# Fitting an antibody to a bacterial PLAT domain-containing protein

The site on this PLAT domain-containing protein from Bacteroidota mixes hydrophobic side chains with acidic groups and polar loops. A binder must cover the greasy parts while compensating any polar group it takes out of water.

Target sequence: MQELNDLELSLLEGLTAKYPQLQSHILFLKVSERKATGEGLDVTLEYVVFNNEFDDTNALFSNGENIEIKGLKEGLSYVIDVTMGQITSIEFSTYKEKWDGKLTDFKILKAE

Starting antibody Fv: VH: QVQLVQSGAEVKKPGASVKVSCKASGYNFRHSFMHWVRQAPGQGLEWMGYIYPKSGKKKYNEKFRGKATMTSDTSASTAYMELSSLRSDDTAVYYCARMVIDDPDKGYWGQGTTVTVSS VL: DIVMTQSPSTLSASVGDRVTITCKASQDINDILAWYQQKPGKAPKLLISDATTLQSGVPSRFSGSGSGTEFTLTISSLQPDDFATYFCQQLFKTPYTFGQGTKLEIK

Predicted structure:
């Protein structure tokens, strides 16, 4: 299990600003897998030693943000999956560009 | 720029099926979920569910589980909703829509597809 | 399911009036609420997102307020184009339920 990186943390903080009941979850999340898909990256999240009950929050969260990253002309879009109160994944997608799935040298851009 | 263009009106008999299409343009179809909404004649709006085209992940309003089947074709930038075992109370206008959660500048709807179920 | 209750169901008003439509959620939805305008035979048009954010191209006489469980759409000086049905919708938790609508009619 791996730690959340800075980009993942920033996006999750955006999620928890909208769903404050999820804010306490971030400390207990780890990455179980980062899987490059050729034009995206699927990040699977798992909880470690979480003592609170999960509520029934269901969301696909994107906050209208685009991510500028070195080597991609159009950058990345993303979606965070919350199912039955659990933050389960972050899915990154390019705009039909090939990408190795490396999250380096990024900048988060708000939708204009 | 963003456009959602739905298939035309349908008249069906009870027991038939109908498949409504929603062709999207002007945005990243694959990474944007598509919602479906029903409005019966003279009635309010009912959220039916969404599909996320990249993964095929879906959420249905339980009221429509088993009635509606949502699919998508990313290569055609088109979302579909199939209604099965049609009954007269399925008569409604069906909309596709972008409801980007937490995106304050996005709220684009298709023009609606009228489905009429009568004998 | 989160129940969204609008009031009033019908509102009669004259051009130039200040009108207020309320929407109450059965539980706290933070600010994750949208307001729509719908005219007969047309798709709903998004007016306000996140309770208070006016959409591009929507006249400034429209405003939204509230958070938590109580929300208000205000039209500060009613115009002829504003006679329509208005819906709120929560986007906090599935199913993403709508209010039952408020029909705004000419007096």
């Amino acid at each position: 299990m791996q730690e959340l990186n800075d980009l993942e943390l920033s996006l999750l903080e955006g999620l928890t600003a909208k769903y404050p009941q999820l804010q306490s979850h971030i400390l207990f999340l780890k990455v179980s897998e980062r899987k490059a898909t050729g034009e995206g990256l699927d990040v699977t999240l798992e909880y470690v030693v979480f003592n609170n009950e999960f509520d029934d929050t269901n969301a696909l969260f994107s906050n209208g943000e685009n991510i500028e990253i070195k080597g991609l002309k159009e950058g990345l879009s993303y979606v965070i999956d919350v199912t039955m109160g659990q933050i389960t994944s972050i899915e990154f997608s390019t705009y039909k560009e090939k990408w190795d799935g490396k999250l380096t040298d990024f900048k988060i851009l708000k939708a204009e | 720029q963003v456009q959602l263009v739905q298939s035309g009106a349908e008249v069906k008999k009870p027991g038939a099926s109908v498949k409504v299409s929603c062709k999207a343009s002007g945005y990243n179809f694959r990474h944007s979920f598509m919602h479906w909404v029903r409005q019966a004649p003279g009635q309010g709006l009912e959220w039916m569910g969404y599909i996320y085209p990249k993964s095929g992940k879906k959420k249905y309003n339980e009221k429509f589980r088993g009635k509606a089947t949502m699919t998508s074709d990313t290569s055609a930038s088109t979302a579909y909703m199939e209604l099965s075992s049609l009954r007269s109370d399925d008569t409604a206008v069906y909309y596709c829509a972008r409801m980007v959660i937490d995106d304050p500048d996005k709220g684009y709807w298709g023009q609606g597809t009228t489905v009429t179920v009568s004998s | 399911d989160i129940v969204m209750t609008q009031s009033p169901s019908t509102l009669s008003a004259s051009v130039g009036d200040r009108v207020t439509i309320t929407c109450k959620a059965s539980q706290d939805i933070n600010d994750i609420l949208a307001w729509y305008q719908q005219k007969p035979g047309k798709a709903p048009k998004l007016l306000i997102s996140d309770a208070t954010t006016l959409q591009s191209g929507v006249p400034s006489r429209f405003s939204g307020s509230g958070s938590g469980t109580e929300f208000t759409l205000t039209i500060s000086s009613l115009q002829p184009d504003d006679f329509a049905t208005y819906f709120c919708q929560q986007l906090f938790k599935t199913p993403y339920t709508f209010g039952q609508g408020t029909k705004l009619e000419i007096k």

All structures and binding effects here are computed, so experiments might show something different. Binder residues carry H: (heavy chain) or L: (light chain), and target residues have no prefix. Numbering runs sequentially along each chain. The parent is the best design so far, initially the starting Fv, which has no reliably modelled position on the target.

## 1. H:Phe33 and L:Phe92

Changing H:phenylalanine 33 to proline and L:phenylalanine 92 to glutamine has a detrimental effect on predicted affinity. Both substitutions remove aromatic rings, but neither design docks convincingly, so contacts cannot explain the loss.

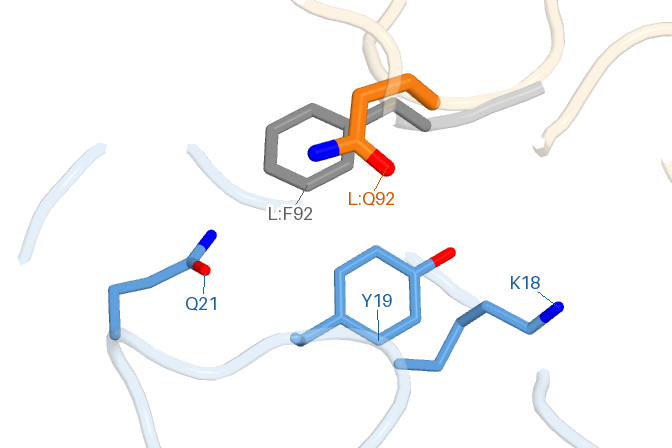
L:phenylalanine 92 to glutamine, with the old side chain gray, the new one orange, and target Lys18, Tyr19 and Gln21 blue. Here and below, any dashes link polar atoms that lie close in one sampled model; the description keeps to bonds found in a majority of the models.

## 2. H:Arg30 and L:Ile32

The variant combining H:arginine 30 to lysine with L:isoleucine 32 to leucine is a weaker predicted binder than the parent. Charge and hydrophobic character are preserved, and with placement still uncertain, the cause is unclear.

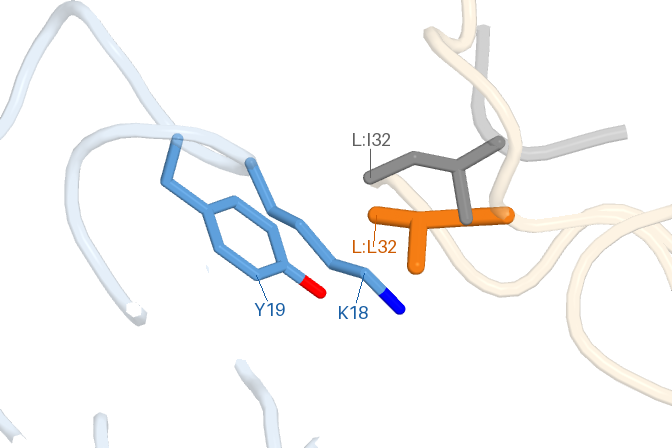
L:isoleucine 32 to leucine, near target Lys18 and Tyr19.

## 3. H:Arg30 and L:Tyr96

With H:arginine 30 to tyrosine and L:tyrosine 96 to phenylalanine, the antibody is predicted to perform worse than the parent. No dependable interface shows which substitution is responsible.

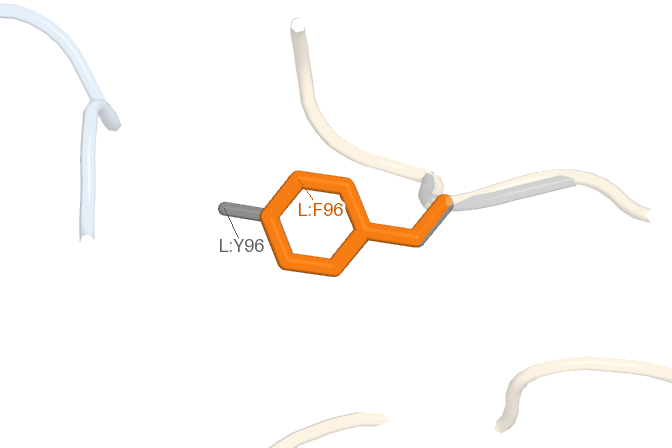
L:tyrosine 96 to phenylalanine, with the parent overlaid on the variant's pose and no target residue close enough to draw.

## 4. H:Asp102

The expected effect of H:aspartate 102 to leucine on affinity is detrimental. The third heavy-chain binding loop loses a negative charge, but the docking remains too uncertain to interpret.

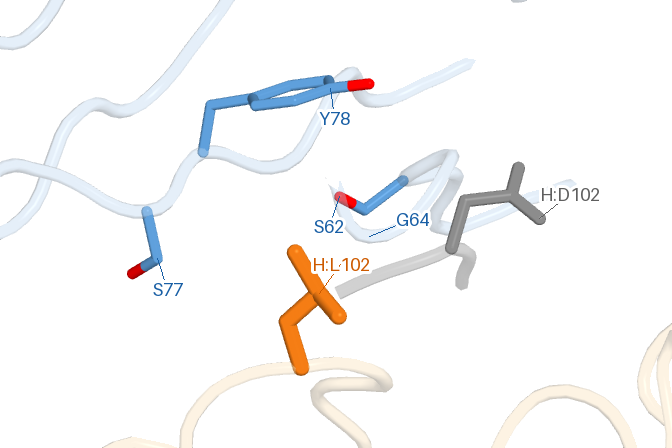
H:aspartate 102 to leucine, with the parent overlaid on the variant's pose, near target Ser62, Gly64, Ser77 and Tyr78.

## 5. L:Lys93

The L:lysine 93 to asparagine variant is a stronger predicted binder and becomes the parent. A well-defined complex emerges, in which L:Asn93 hydrogen-bonds to the backbone of Asp56 and Asn58 and rests against Thr57. A short amide, able to donate and accept hydrogen bonds, probably suits this loop better than a long, flexible lysine.

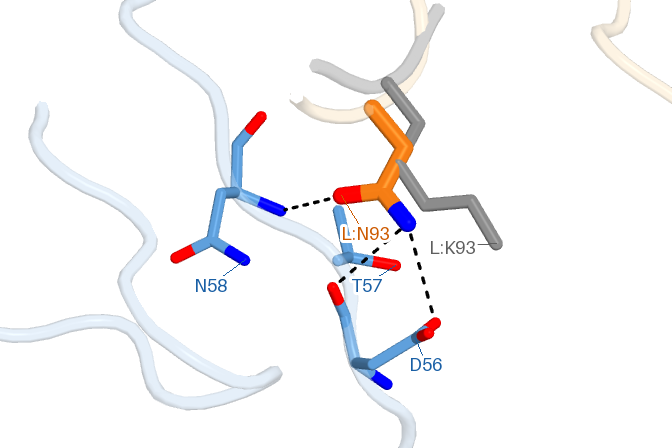
L:lysine 93 to asparagine, beside target Asp56, Thr57 and Asn58.

## 6. L:Ile32

Against the target, the L:isoleucine 32 to tyrosine form is predicted to perform far better, and is carried forward. Isoleucine touches Lys18 and Tyr19, whereas tyrosine touches only Lys18. The antibody shifts, breaking the L:Asp50 salt bridge to Lys18 but bringing H:Arg30 against Lys96 and H:His31 against Ser77 and Tyr95. The benefit may therefore come from repositioning the heavy chain.

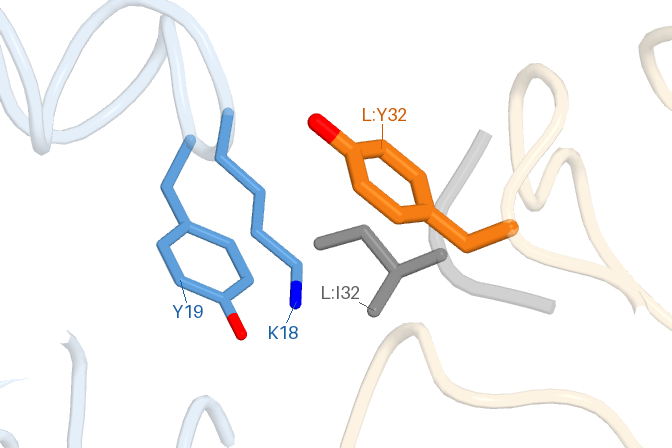
L:isoleucine 32 to tyrosine, beside target Lys18 and Tyr19.

## 7. H:Tyr52

Essentially no effect on affinity is expected from H:tyrosine 52 to histidine, so the parent stays. Histidine keeps the Val79 contact but drops the hydrogen bond to Ser77, and H:Ser55 loses its bond to Glu91. These bonds may add little, perhaps because water can replace them.

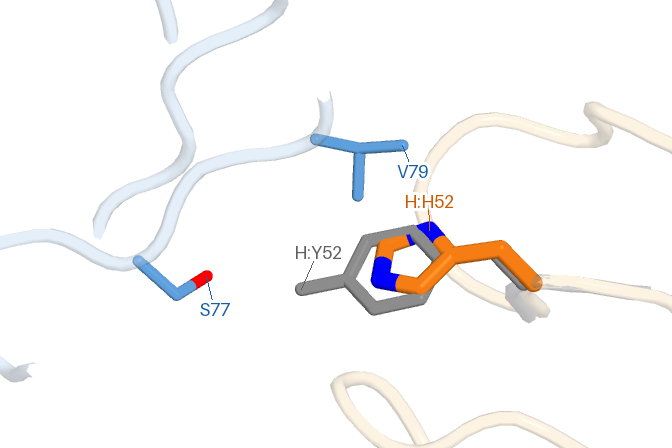
H:tyrosine 52 to histidine, beside target Ser77 and Val79.

## 8. H:Lys59

The H:lysine 59 to valine variant is a far weaker predicted binder than the parent. Lysine lies along Asn58, Ala59 and Leu60, forms a salt bridge with Asp81, and hydrogen-bonds to Asn58, Thr83 and the Val82 backbone. Valine has neither the reach nor the charge, and the antibody can no longer be placed reliably, suggesting that this lysine is an anchor.

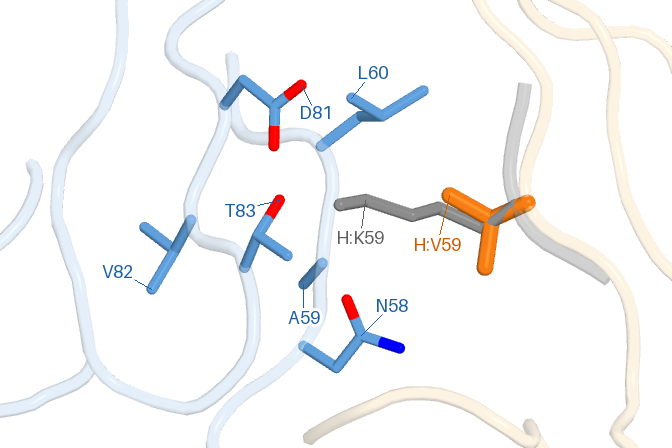
H:lysine 59 to valine, overlaid on the parent's pose, near target Asn58, Leu60, Asp81 and Thr83.

## 9. H:Tyr50

The H:tyrosine 50 to phenylalanine form performs worse than the parent in the predictions. The ring still meets Leu60, but without its hydroxyl cannot hydrogen-bond to that residue's backbone. L:Thr94 also loses its backbone bond with Asn58. H:Lys54 gains a salt bridge to Glu91 and a hydrogen bond to Ser93, apparently too little to compensate.

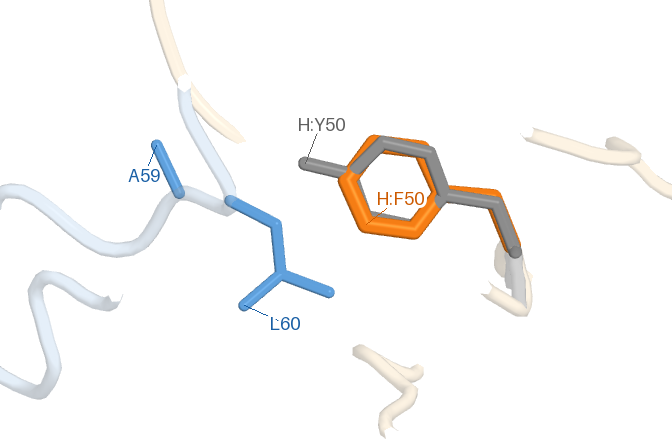
H:tyrosine 50 to phenylalanine, beside target Ala59 and Leu60.

## 10. H:Phe33 and L:Phe92

Together, H:phenylalanine 33 to valine and L:phenylalanine 92 to glutamine are strongly detrimental to computed affinity. In the parent, H:Phe33 covers Leu60 and Val79, while L:Phe92 leans on Lys18 and Tyr19 and hydrogen-bonds to Tyr19 through its own backbone. The variant has no dependable binding orientation. Lost aromatic packing is a plausible cause, though the substitutions' shares cannot be separated.

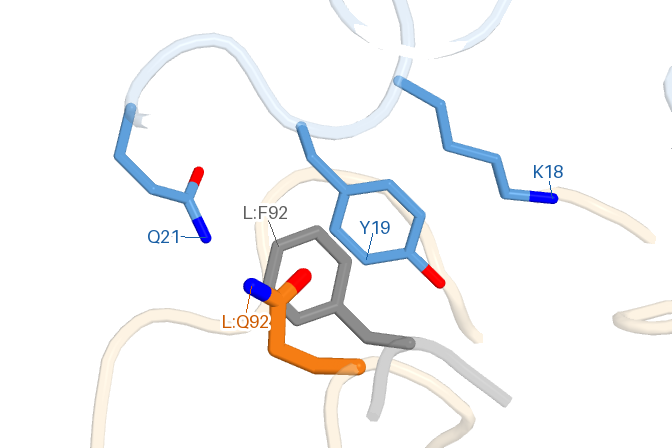
L:phenylalanine 92 to glutamine, near target Lys18, Tyr19 and Gln21.

## 11. H:Phe33

The H:phenylalanine 33 to tyrosine variant is expected to bind far more weakly than the parent. Tyrosine retains Leu60 and Val79 and adds a hydrogen bond to Glu91, but the antibody moves. H:Arg30 and H:His31 now bond to Thr37, and H:His31 touches Glu39. Meanwhile H:Asn28 leaves Tyr95, and H:Arg30 loses its Glu39 salt bridge and Lys96 contact. Accommodating the hydroxyl may force a poorer overall fit.

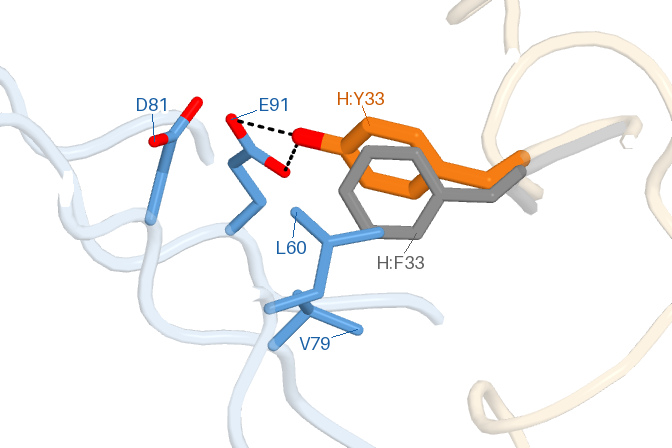
H:phenylalanine 33 to tyrosine, with the parent overlaid on the variant's pose, near target Leu60, Val79, Asp81 and Glu91.

## 12. H:Lys54 and H:Pro104

With H:lysine 54 to proline and H:proline 104 to threonine, the antibody is predicted to perform better, and both substitutions are kept. H:Lys54 sits against Ser93, whereas proline only grazes Ser77 and Ser93. H:Pro104 has no consistent partner, and threonine just brushes Asn63.

As the complex shifts, H:His31 gains packing and a hydrogen bond with Asn66. H:Arg30 gives up Glu39 and Lys96 and replaces H:Asn28 against Tyr95. Proline restricts the backbone, so altered loop shape may explain the gain, but neither substitution can be credited alone.

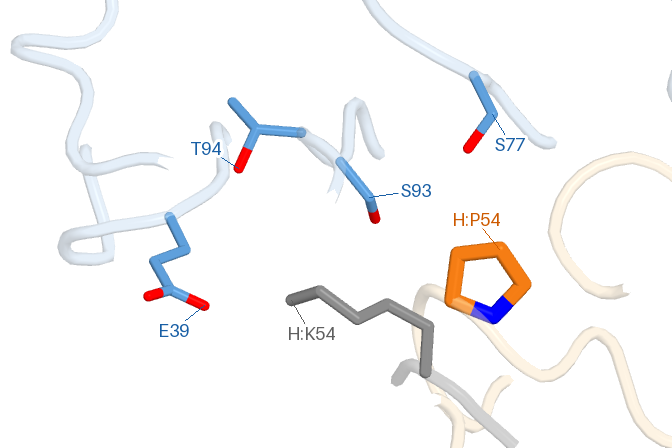
H:lysine 54 to proline, near target Glu39, Ser77, Ser93 and Thr94.

## 13. L:Phe92 and L:Asn93

The modelled effect of L:phenylalanine 92 to glutamine plus L:asparagine 93 to lysine is detrimental. Glutamine keeps the backbone bond to Tyr19 but loses the ring packing. Lysine trades asparagine's backbone bonds and Thr57 contact for a salt bridge to Asp56. Elsewhere, H:Asp103 pairs with Lys110, while H:Lys59 loses its hydrogen bond to Asn58. The new charge pairs seem a poor exchange, consistent with the preference for asparagine in variant 5.

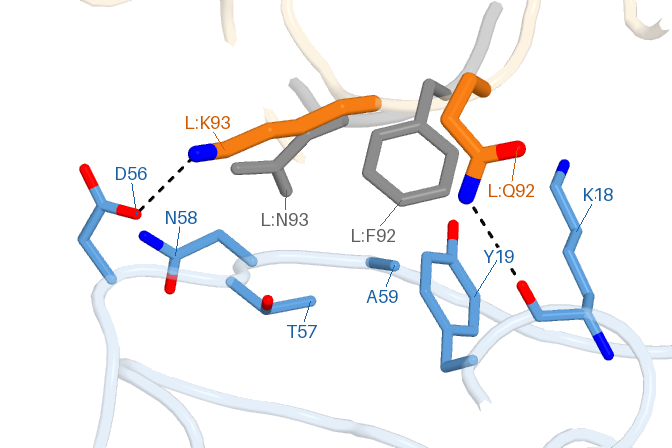
L:phenylalanine 92 to glutamine and L:asparagine 93 to lysine, near target Tyr19, Asp56, Thr57 and Asn58.

## 14. H:Lys59

The H:lysine 59 to serine variant is a weaker predicted binder than the parent. Serine scarcely reaches Leu60 and loses lysine's salt bridge and hydrogen bonds, while H:Ser55 parts from Glu91. Polarity without length or charge appears insufficient.

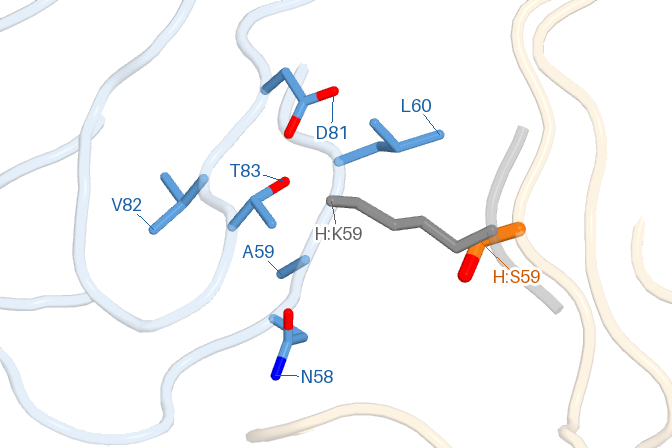
H:lysine 59 to serine, near target Asn58, Leu60, Asp81 and Thr83.

## 15. H:Arg30 and H:Ser55

The form carrying H:arginine 30 to tyrosine and H:serine 55 to isoleucine is predicted to perform on a par with the parent, and is not adopted. Serine touches only Glu91, whereas isoleucine also reaches Tyr78, Val79, Phe92 and Ser93, and the H:Pro54 backbone gains a bond to Ser93. However, tyrosine keeps Tyr95 without arginine's hold on Glu74, and H:His31 loses its Asn66 hydrogen bond. Gains and losses may cancel.

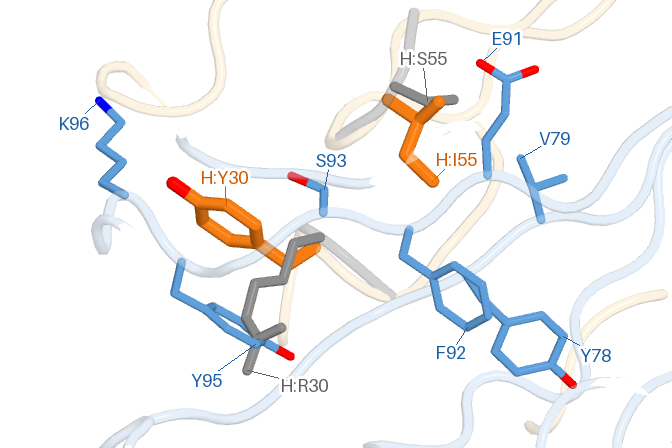
H:arginine 30 to tyrosine and H:serine 55 to isoleucine, near target Tyr78, Val79, Glu91, Ser93 and Tyr95.

## 16. H:Lys59

Changing H:lysine 59 to phenylalanine is detrimental to predicted affinity. Of lysine's contacts, the ring preserves only packing against Asn58. H:Pro54 settles onto Ser77, while H:Ser55 leaves Glu91. Alongside valine and serine, this suggests that the position needs lysine's combination of reach and positive charge.

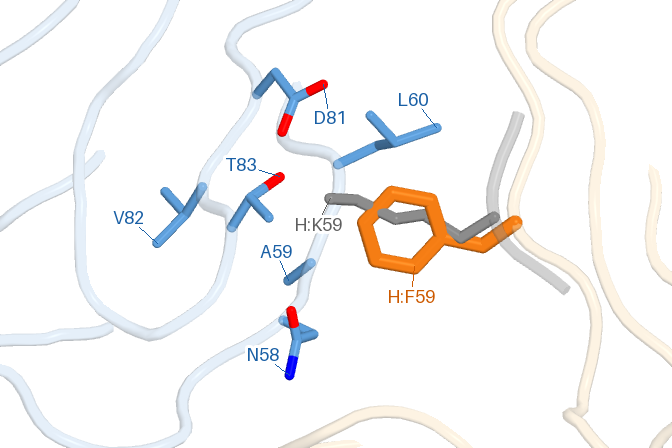
H:lysine 59 to phenylalanine, near target Asn58, Leu60, Asp81 and Thr83.

## What the predictions favor

The best design is variant 12, which carries L:Tyr32, L:Asn93, H:Pro54 and H:Thr104. It is predicted to bind far better than the starting Fv, through a confidently modelled interface.

Final sequence: VH: QVQLVQSGAEVKKPGASVKVSCKASGYNFRHSFMHWVRQAPGQGLEWMGYIYPPSGKKKYNEKFRGKATMTSDTSASTAYMELSSLRSDDTAVYYCARMVIDDTDKGYWGQGTTVTVSS VL: DIVMTQSPSTLSASVGDRVTITCKASQDINDYLAWYQQKPGKAPKLLISDATTLQSGVPSRFSGSGSGTEFTLTISSLQPDDFATYFCQQLFNTPYTFGQGTKLEIK

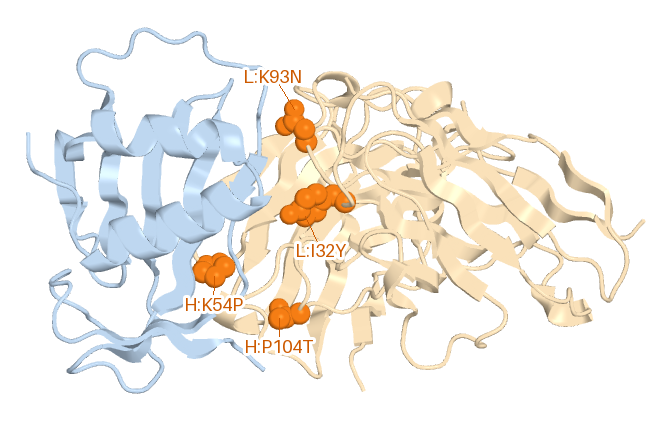
The final complex, with the target pale blue, the binder pale orange and the substituted side chains as orange spheres.

On the target's strands, the predictions favor aromatic packing beside positive charge. H:Phe33 covers Leu60 and Val79, H:Tyr50 bonds to the Leu60 backbone, and H:Tyr52 meets Ser62, Tyr78 and Val79, although histidine is tolerated there in an earlier parent. H:Lys59 links Asp81 with nearby polar groups, and the untested H:Lys57 pairs with Asp81 and Glu91.

Around this center, they favor L:Tyr32 against Lys18, L:Phe92 against Tyr19, and the short amide of L:Asn93, which joins L:Thr94 in holding the backbone around Asn58. H:Pro54 and H:Thr104 are supported only as a pair, in an orientation that sets H:Arg30 against Glu74 and Tyr95 and H:His31 against Asn66.

The predictions argue against shortening or neutralizing H:Lys59, removing the H:Tyr50 hydroxyl, adding one to H:Phe33, or giving up the H:Phe33 and L:Phe92 rings together. They also disfavor gaining a hydrogen bond or salt bridge at the expense of the surrounding fit.